Designing a minibinder for the ribonuclease P protein component

The site on the ribonuclease P protein component from Nitrosomonadaceae poses a mixed chemical problem. Nonpolar side chains lie among charged ones, many of them arginines and lysines, and a binder must make up for any water it displaces from those charges.

Target sequence: MRSFTIRFPKTHRLRKAEEFSSVIRFRCSASSEFLQIFAKPNNLSHSRLGVVVAGKIERLAVNRNRVKRLLREVFRARQGDLAGLDIVVRLRNRLSHSNSLNIAGEAERLMVQLQRCRG

Starting minibinder, 69 residues: MDELWDALKKTIDAESLAEARRIVLREARRRGVRLSPQEADTMALGLFLIALQRRNGKNFTGDDADADQ

This is the structural model for those sequences.
């Protein structure tokens, strides 16, 4: 039961570059126009999320923070479906304000593809 | 591949993902290591994040992993 998924504790975040790299180098990923998502099994009862937004994609820090918050909300809404996976999400292209609903659909489609990363 | 990764991780200092990828391909060529495009891309991204954290001196959070410095 996913009754407790509406929060963002620090234990659900990837923190070190080596953690990000470990997920990325597992080489299980799916991509869309705006997102590249990597996943690696973690043997936990929950998911952990890291988000990458390059300054080349979003130059202003306020915009990068807005995108990171959006992506975290998208993934938090599906945390039960992602339990047991460490996830790295990378933004590939700049988002317009109007694309935010599209990003959720892209993420959902990619999450289905990432289920193969479980084994 | 692990030998290439271990060597580059120790010294990587790239300011962009593209630069990291060029460094990966150059070192792979020097060592006679063949990399698929996916292998080169994932290695370059991982190394770039390590170089970025090293330059910034901070842990990433889910909130802080960005590449603009």
């Amino acid at each position: 039961m996913r009754s407790f998924t509406i929060r963002f504790p620090k234990t659900h975040r990837l923190r070190k570059a080596e953690e990000f790299s470990s997920v990325i180098r597992f080489r299980c990923s799916a991509s869309s126009e705006f997102l590249q998502i990597f996943a690696k099994p973690n043997n936990l009862s929950h998911s952990r999320l890291g988000v990458v937004v390059a300054g080349k994609i979003e130059r202003l820090a306020v915009n990068r923070n807005r995108v990171k918050r959006l992506l975290r909300e998208v993934f938090r809404a599906r945390q039960g479906d992602l339990a047991g996976l460490d996830i790295v999400v990378r933004l590939r292209n700049r988002l317009s304000h109007s694309n935010s609903l599209n990003i959720a659909g892209e993420a959902e489609r990619l999450m289905v593809q990432l289920q193969r990363c479980r084994g | 591949m692990d030998e290439l990764w271990d060597a580059l991780k120790k010294t990587i200092d790239a300011e962009s993902l593209a630069e990291a990828r060029r460094i990966v391909l150059r070192e792979a060529r020097r060592r006679g290591v063949r990399l698929s495009p996916q292998e080169a891309d994932t290695m370059a991204l991982g190394l770039f994040l390590i170089a970025l954290q090293r330059r910034n001196g901070k842990n990433f959070t889910g909130d802080d992993a960005d590449a603009d410095q």

All structures and outcomes here are predictions from a model, and none has been checked by experiment. Each step makes one substitution in the parent sequence, the best design up to that point.

Binder D2, in helix 1, forms a salt bridge with target R25. What does D2Q do? Predicted binding is essentially unchanged, and the parent sequence stays. Q2 only grazes R25, while binder T61 gains contact with target R15. The bridge may be dispensable, or the new contact may offset its loss.

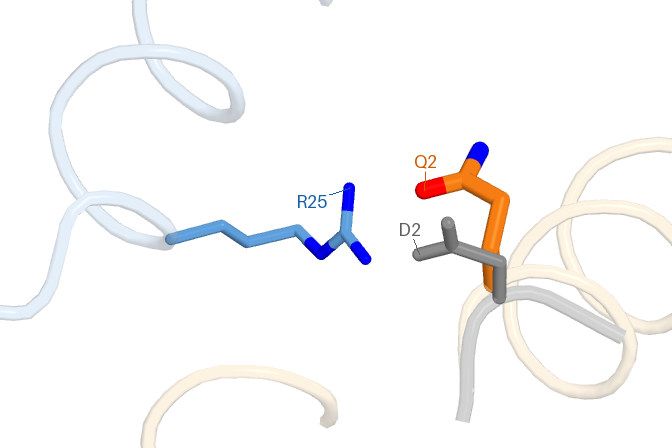
D2Q beside target R25, with the old side chain gray, the new one orange and target residues blue. These views use one predicted model apiece and draw its polar contacts as dashes; the text counts only contacts that most of the models share.

Binder G62, in a loop, lightly brushes target V51 and K68. How does G62Y fare? It is predicted to bind worse and is dropped. The model cannot place this variant reliably; perhaps the loop needs glycine's flexibility or lacks room for a ring.

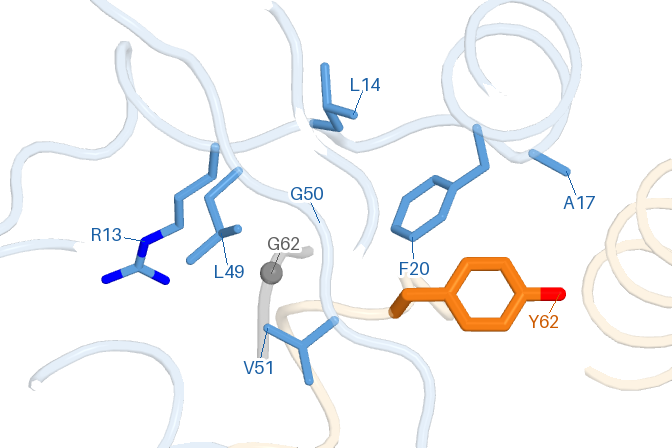
G62Y laid onto the earlier design's pose, near target L14, F20 and V51.

In the same loop, binder A65 just reaches target K68. What follows from A65M? Predicted binding stays about level, so alanine remains. Methionine skims target V51, V52, V53 and K68, apparently too lightly to matter.

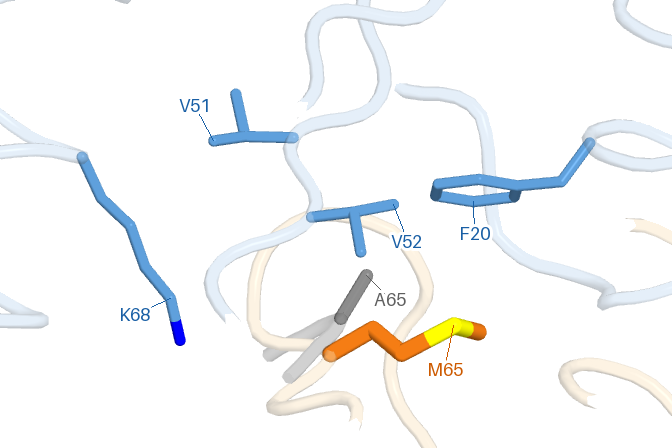
A65M with target F20, V51, V52 and K68.

What if D2W replaces the binder's salt bridge to target R25 with a large ring? The result is a predicted loss, with no dependable pose, and D2 stays. Since glutamine is tolerated here, tryptophan's bulk or nonpolar character is a likelier cause than the missing charge.

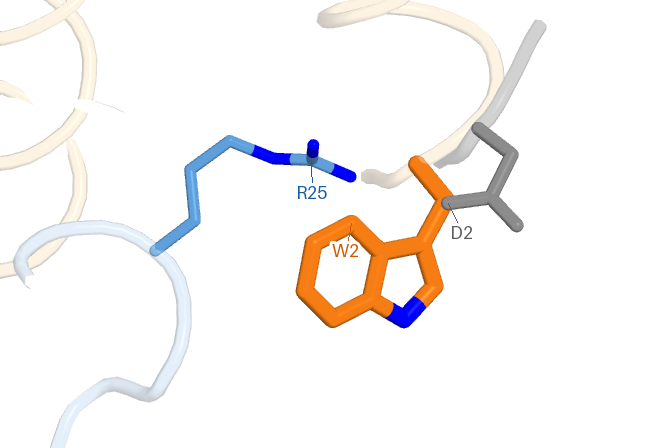
D2W next to target R25.

Binder G46, in helix 3, hydrogen-bonds through its backbone to target S21. What is the effect of G46Y? The variant is far less likely to bind, by the model, and is discarded. Its placement is uncertain, but a backbone this close to the target probably leaves no space for tyrosine.

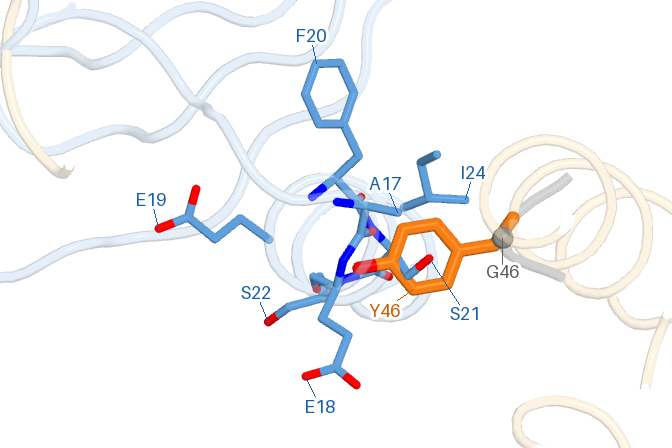
G46Y laid onto the earlier design's pose, near target A17, F20, S21 and I24.

Binder W5, in helix 1, rests against target S21 and R25. What happens with W5E? Predicted binding is sharply reduced, and tryptophan stays. No reliable complex emerges. Glutamate could in principle pair with arginine, but that seems a poor exchange for a broad ring.

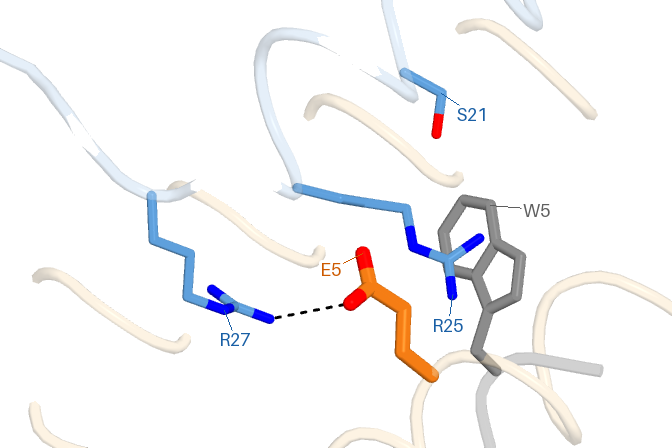
W5E with target S21, R25 and R27.

How does a shorter acid, W5D, do in place of the same binder ring against target S21 and R25? It too is a much poorer predicted binder, lacks a settled pose and is set aside. Lost ring packing could explain both results.

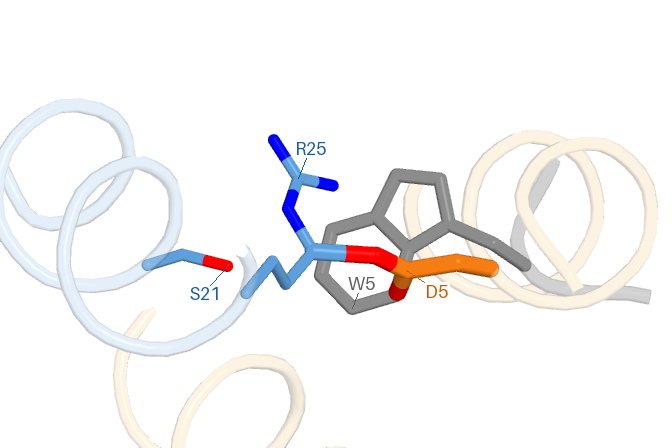
W5D with target S21 and R25.

Binder Q38, in helix 3, makes glancing contact with target R27. What does Q38D bring? Predicted binding is improved, and Q38D enters the parent sequence. The aspartate forms a salt bridge with R27, which probably turns a marginal contact into a useful attraction.

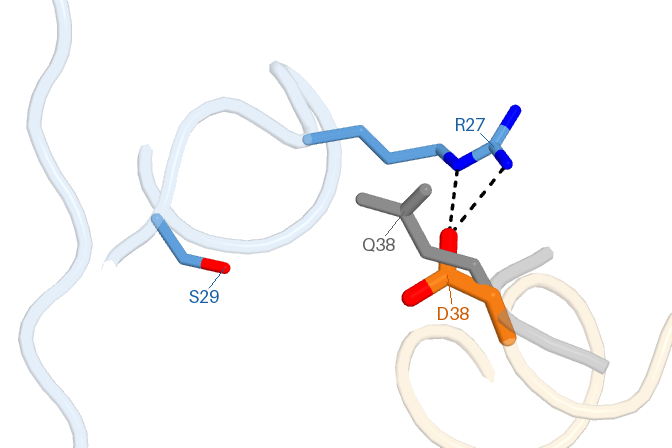
Q38D with target R27 and S29.

Binder L45, in helix 3, nestles against target I24, F38 and R90. How does L45W fare? It gives a large predicted loss and is not kept. The model finds no convincing arrangement, possibly because tryptophan is too large for this patch.

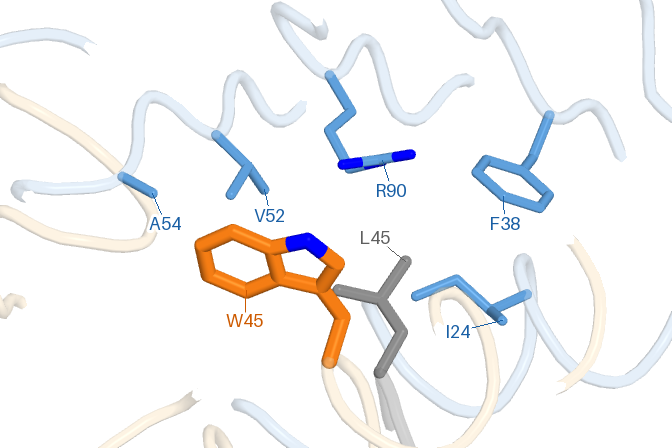
L45W among target I24, F38, V52 and R90.

One turn along, binder L49 lies against target F20 and V52. What does L49V do? The variant is predicted to bind worse, so leucine stays. The pose shifts, and valine keeps F20 but loses V52, suggesting that the shorter, branched side chain fills the space less well.

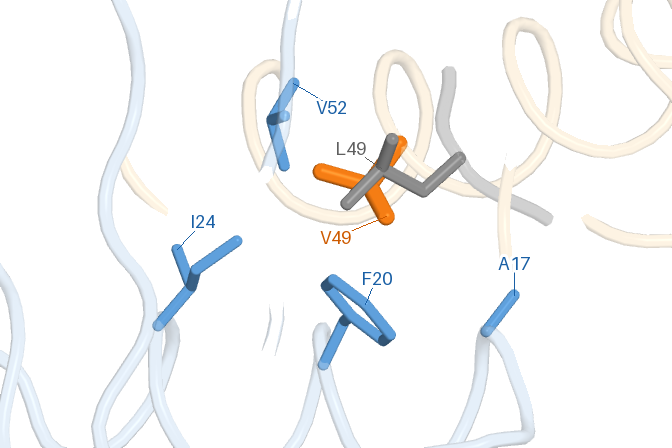
L49V with target A17, F20, I24 and V52.

Binder L17, in helix 2, has only faint contact with target R90. What comes of L17E? This design is more likely to bind, by the model, and becomes the parent sequence, retaining Q38D. The binder shifts and its new glutamate forms a salt bridge with R90, a plausible source of the gain.

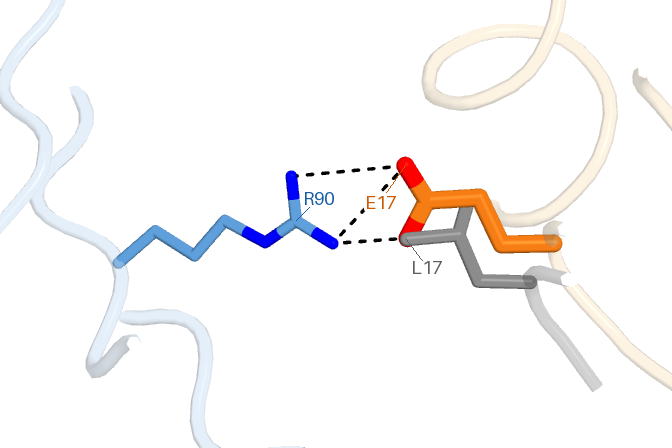
L17E beside target R90.

Binder Q53, in helix 3, touches target A17 and hydrogen-bonds to its backbone. What happens with Q53W? Predicted binding is greatly reduced, and glutamine stays. No trustworthy pose results; the bulky ring probably cannot reproduce the amide's hydrogen bond in that space.

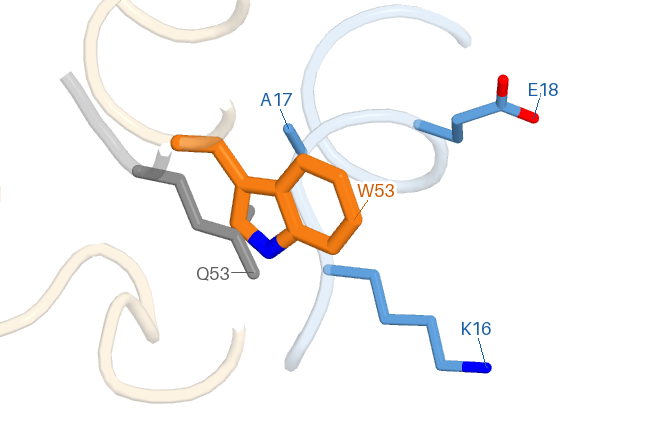
Q53W with target K16, A17 and E18.

What if L45K places a charge where the binder's leucine meets target I24, F38 and R90? The variant is predicted to bind far worse and is dropped. Its position is unresolved, but lysine would likely bury a positive charge among nonpolar groups and near an arginine.

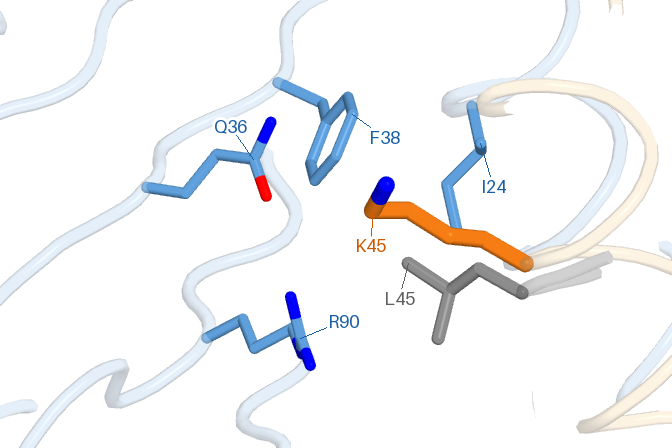
L45K with target I24, Q36, F38 and R90.

How does W5A fare, leaving a methyl group where the binder's ring meets target S21 and R25? It is a large predicted loss, without a clear pose, and W5 remains. Alanine adds no charge, so the missing ring is the simplest explanation for the alanine and both acids alike.

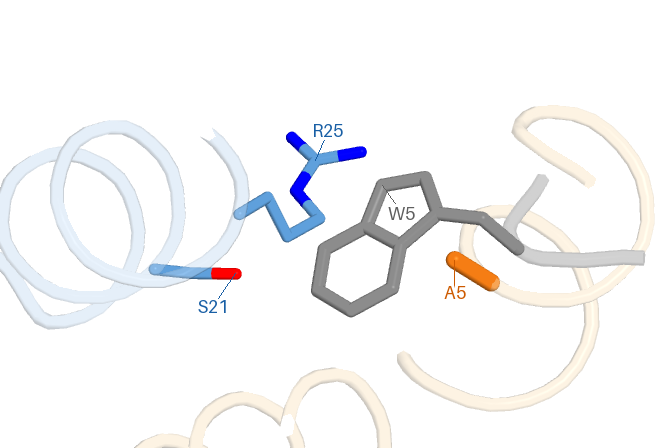
W5A with target S21 and R25.

Binder Q69, at the chain's end, has no lasting contact with the target. What does Q69W do? Predicted binding is about the same, and the parent sequence stands. Tryptophan settles against target R72, but the pose shifts and binder D2 loses its bridge to target R25. These changes may cancel.

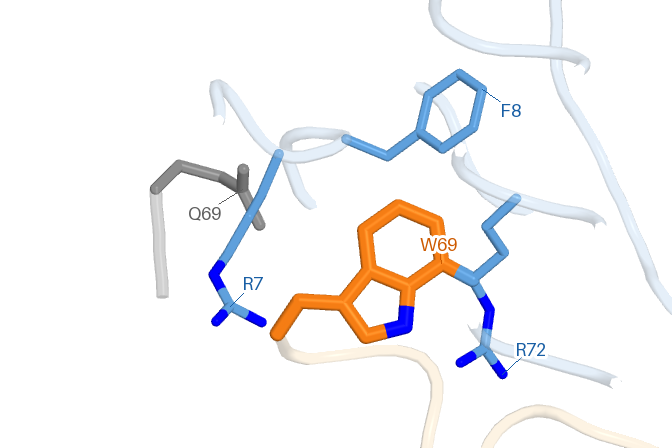
Q69W with target R7, F8 and R72, the old binder laid onto the new pose.

Binder K9, in helix 1, forms a salt bridge with target E18. What follows from K9N? The variant is a much poorer predicted binder, so lysine stays. Asparagine makes no stable contact, and the binder moves. Its M1 and I50 now meet target R27 and S21, respectively, and its D6 pairs with target R25. Meanwhile binder W5 and G46 lose their contacts with S21, and binder T42 loses R27. The missing bridge to E18 is a likely cause, though the rearrangement complicates the reading.

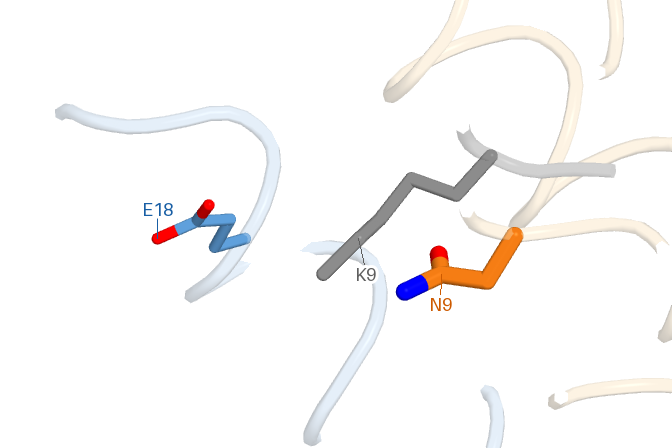
K9N beside target E18.

Binder M43, in helix 3, sits at the fringe of target R25. What is the effect of M43R? Predicted binding is reduced, and methionine is retained. The new arginine lies close to R25, so the two positive charges probably repel.

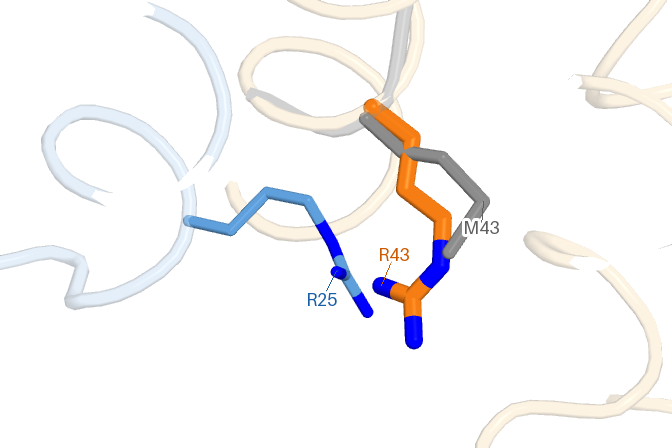
M43R next to target R25.

How does L45F fare in place of the binder's leucine against target I24, F38 and R90? It is a predicted gain and joins the parent sequence. Phenylalanine keeps those partners and adds target V52. It seems to fill the patch better than leucine, without tryptophan's bulk or lysine's charge. The pose also shifts: binder D2 gains a backbone hydrogen bond and binder D6 a salt bridge to target R25, and binder I50 meets target S21. Binder W5 and G46 lose their contacts with S21, and binder T42 leaves target R27. The same losses accompany K9N, so they are unlikely to explain that result alone.

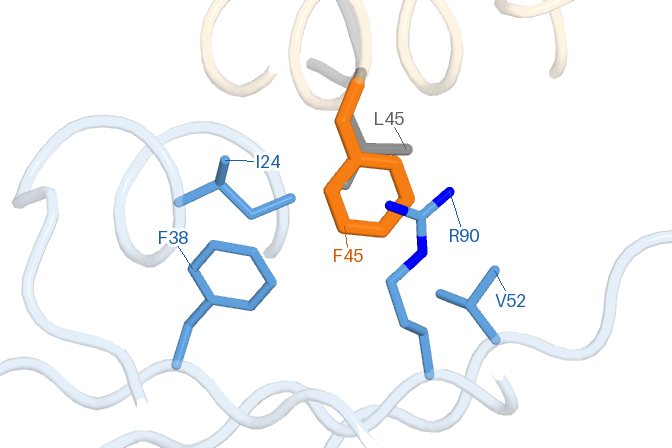
L45F among target I24, F38, V52 and R90.

The best design overall carries L17E/Q38D/L45F. It is predicted to bind far better than the start, and its interface is modelled with confidence.

Final sequence: MDELWDALKKTIDAESEAEARRIVLREARRRGVRLSPDEADTMAFGLFLIALQRRNGKNFTGDDADADQ

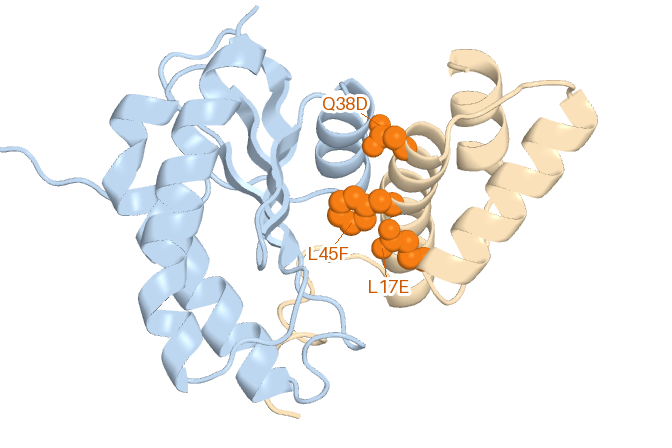
The whole final complex, with the target pale blue, the binder pale orange and the side chains of L17E/Q38D/L45F as orange spheres.

For this target, the predictions favor a closely fitted nonpolar center bordered by complementary charges. Binder helix 3 supplies the center: phenylalanine at 45 against target I24, F38, V52 and R90, leucine at 49 against target F20, a compact glycine at 46, and glutamine at 53 hydrogen-bonded to the backbone of target A17. In helix 1, they favor tryptophan at 5 against target R25 and lysine at 9 opposite target E18. Acids are favored at binder positions 17 and 38, near target R90 and R27, although the bridge from 38 is not among the final model's contacts, where binder E39 pairs with R27.

The predictions disfavor large rings at binder positions 2, 46, 53 and 62, tryptophan or lysine at 45, valine at 49, arginine at 43, and removal of either the ring at 5 or the positive charge at 9.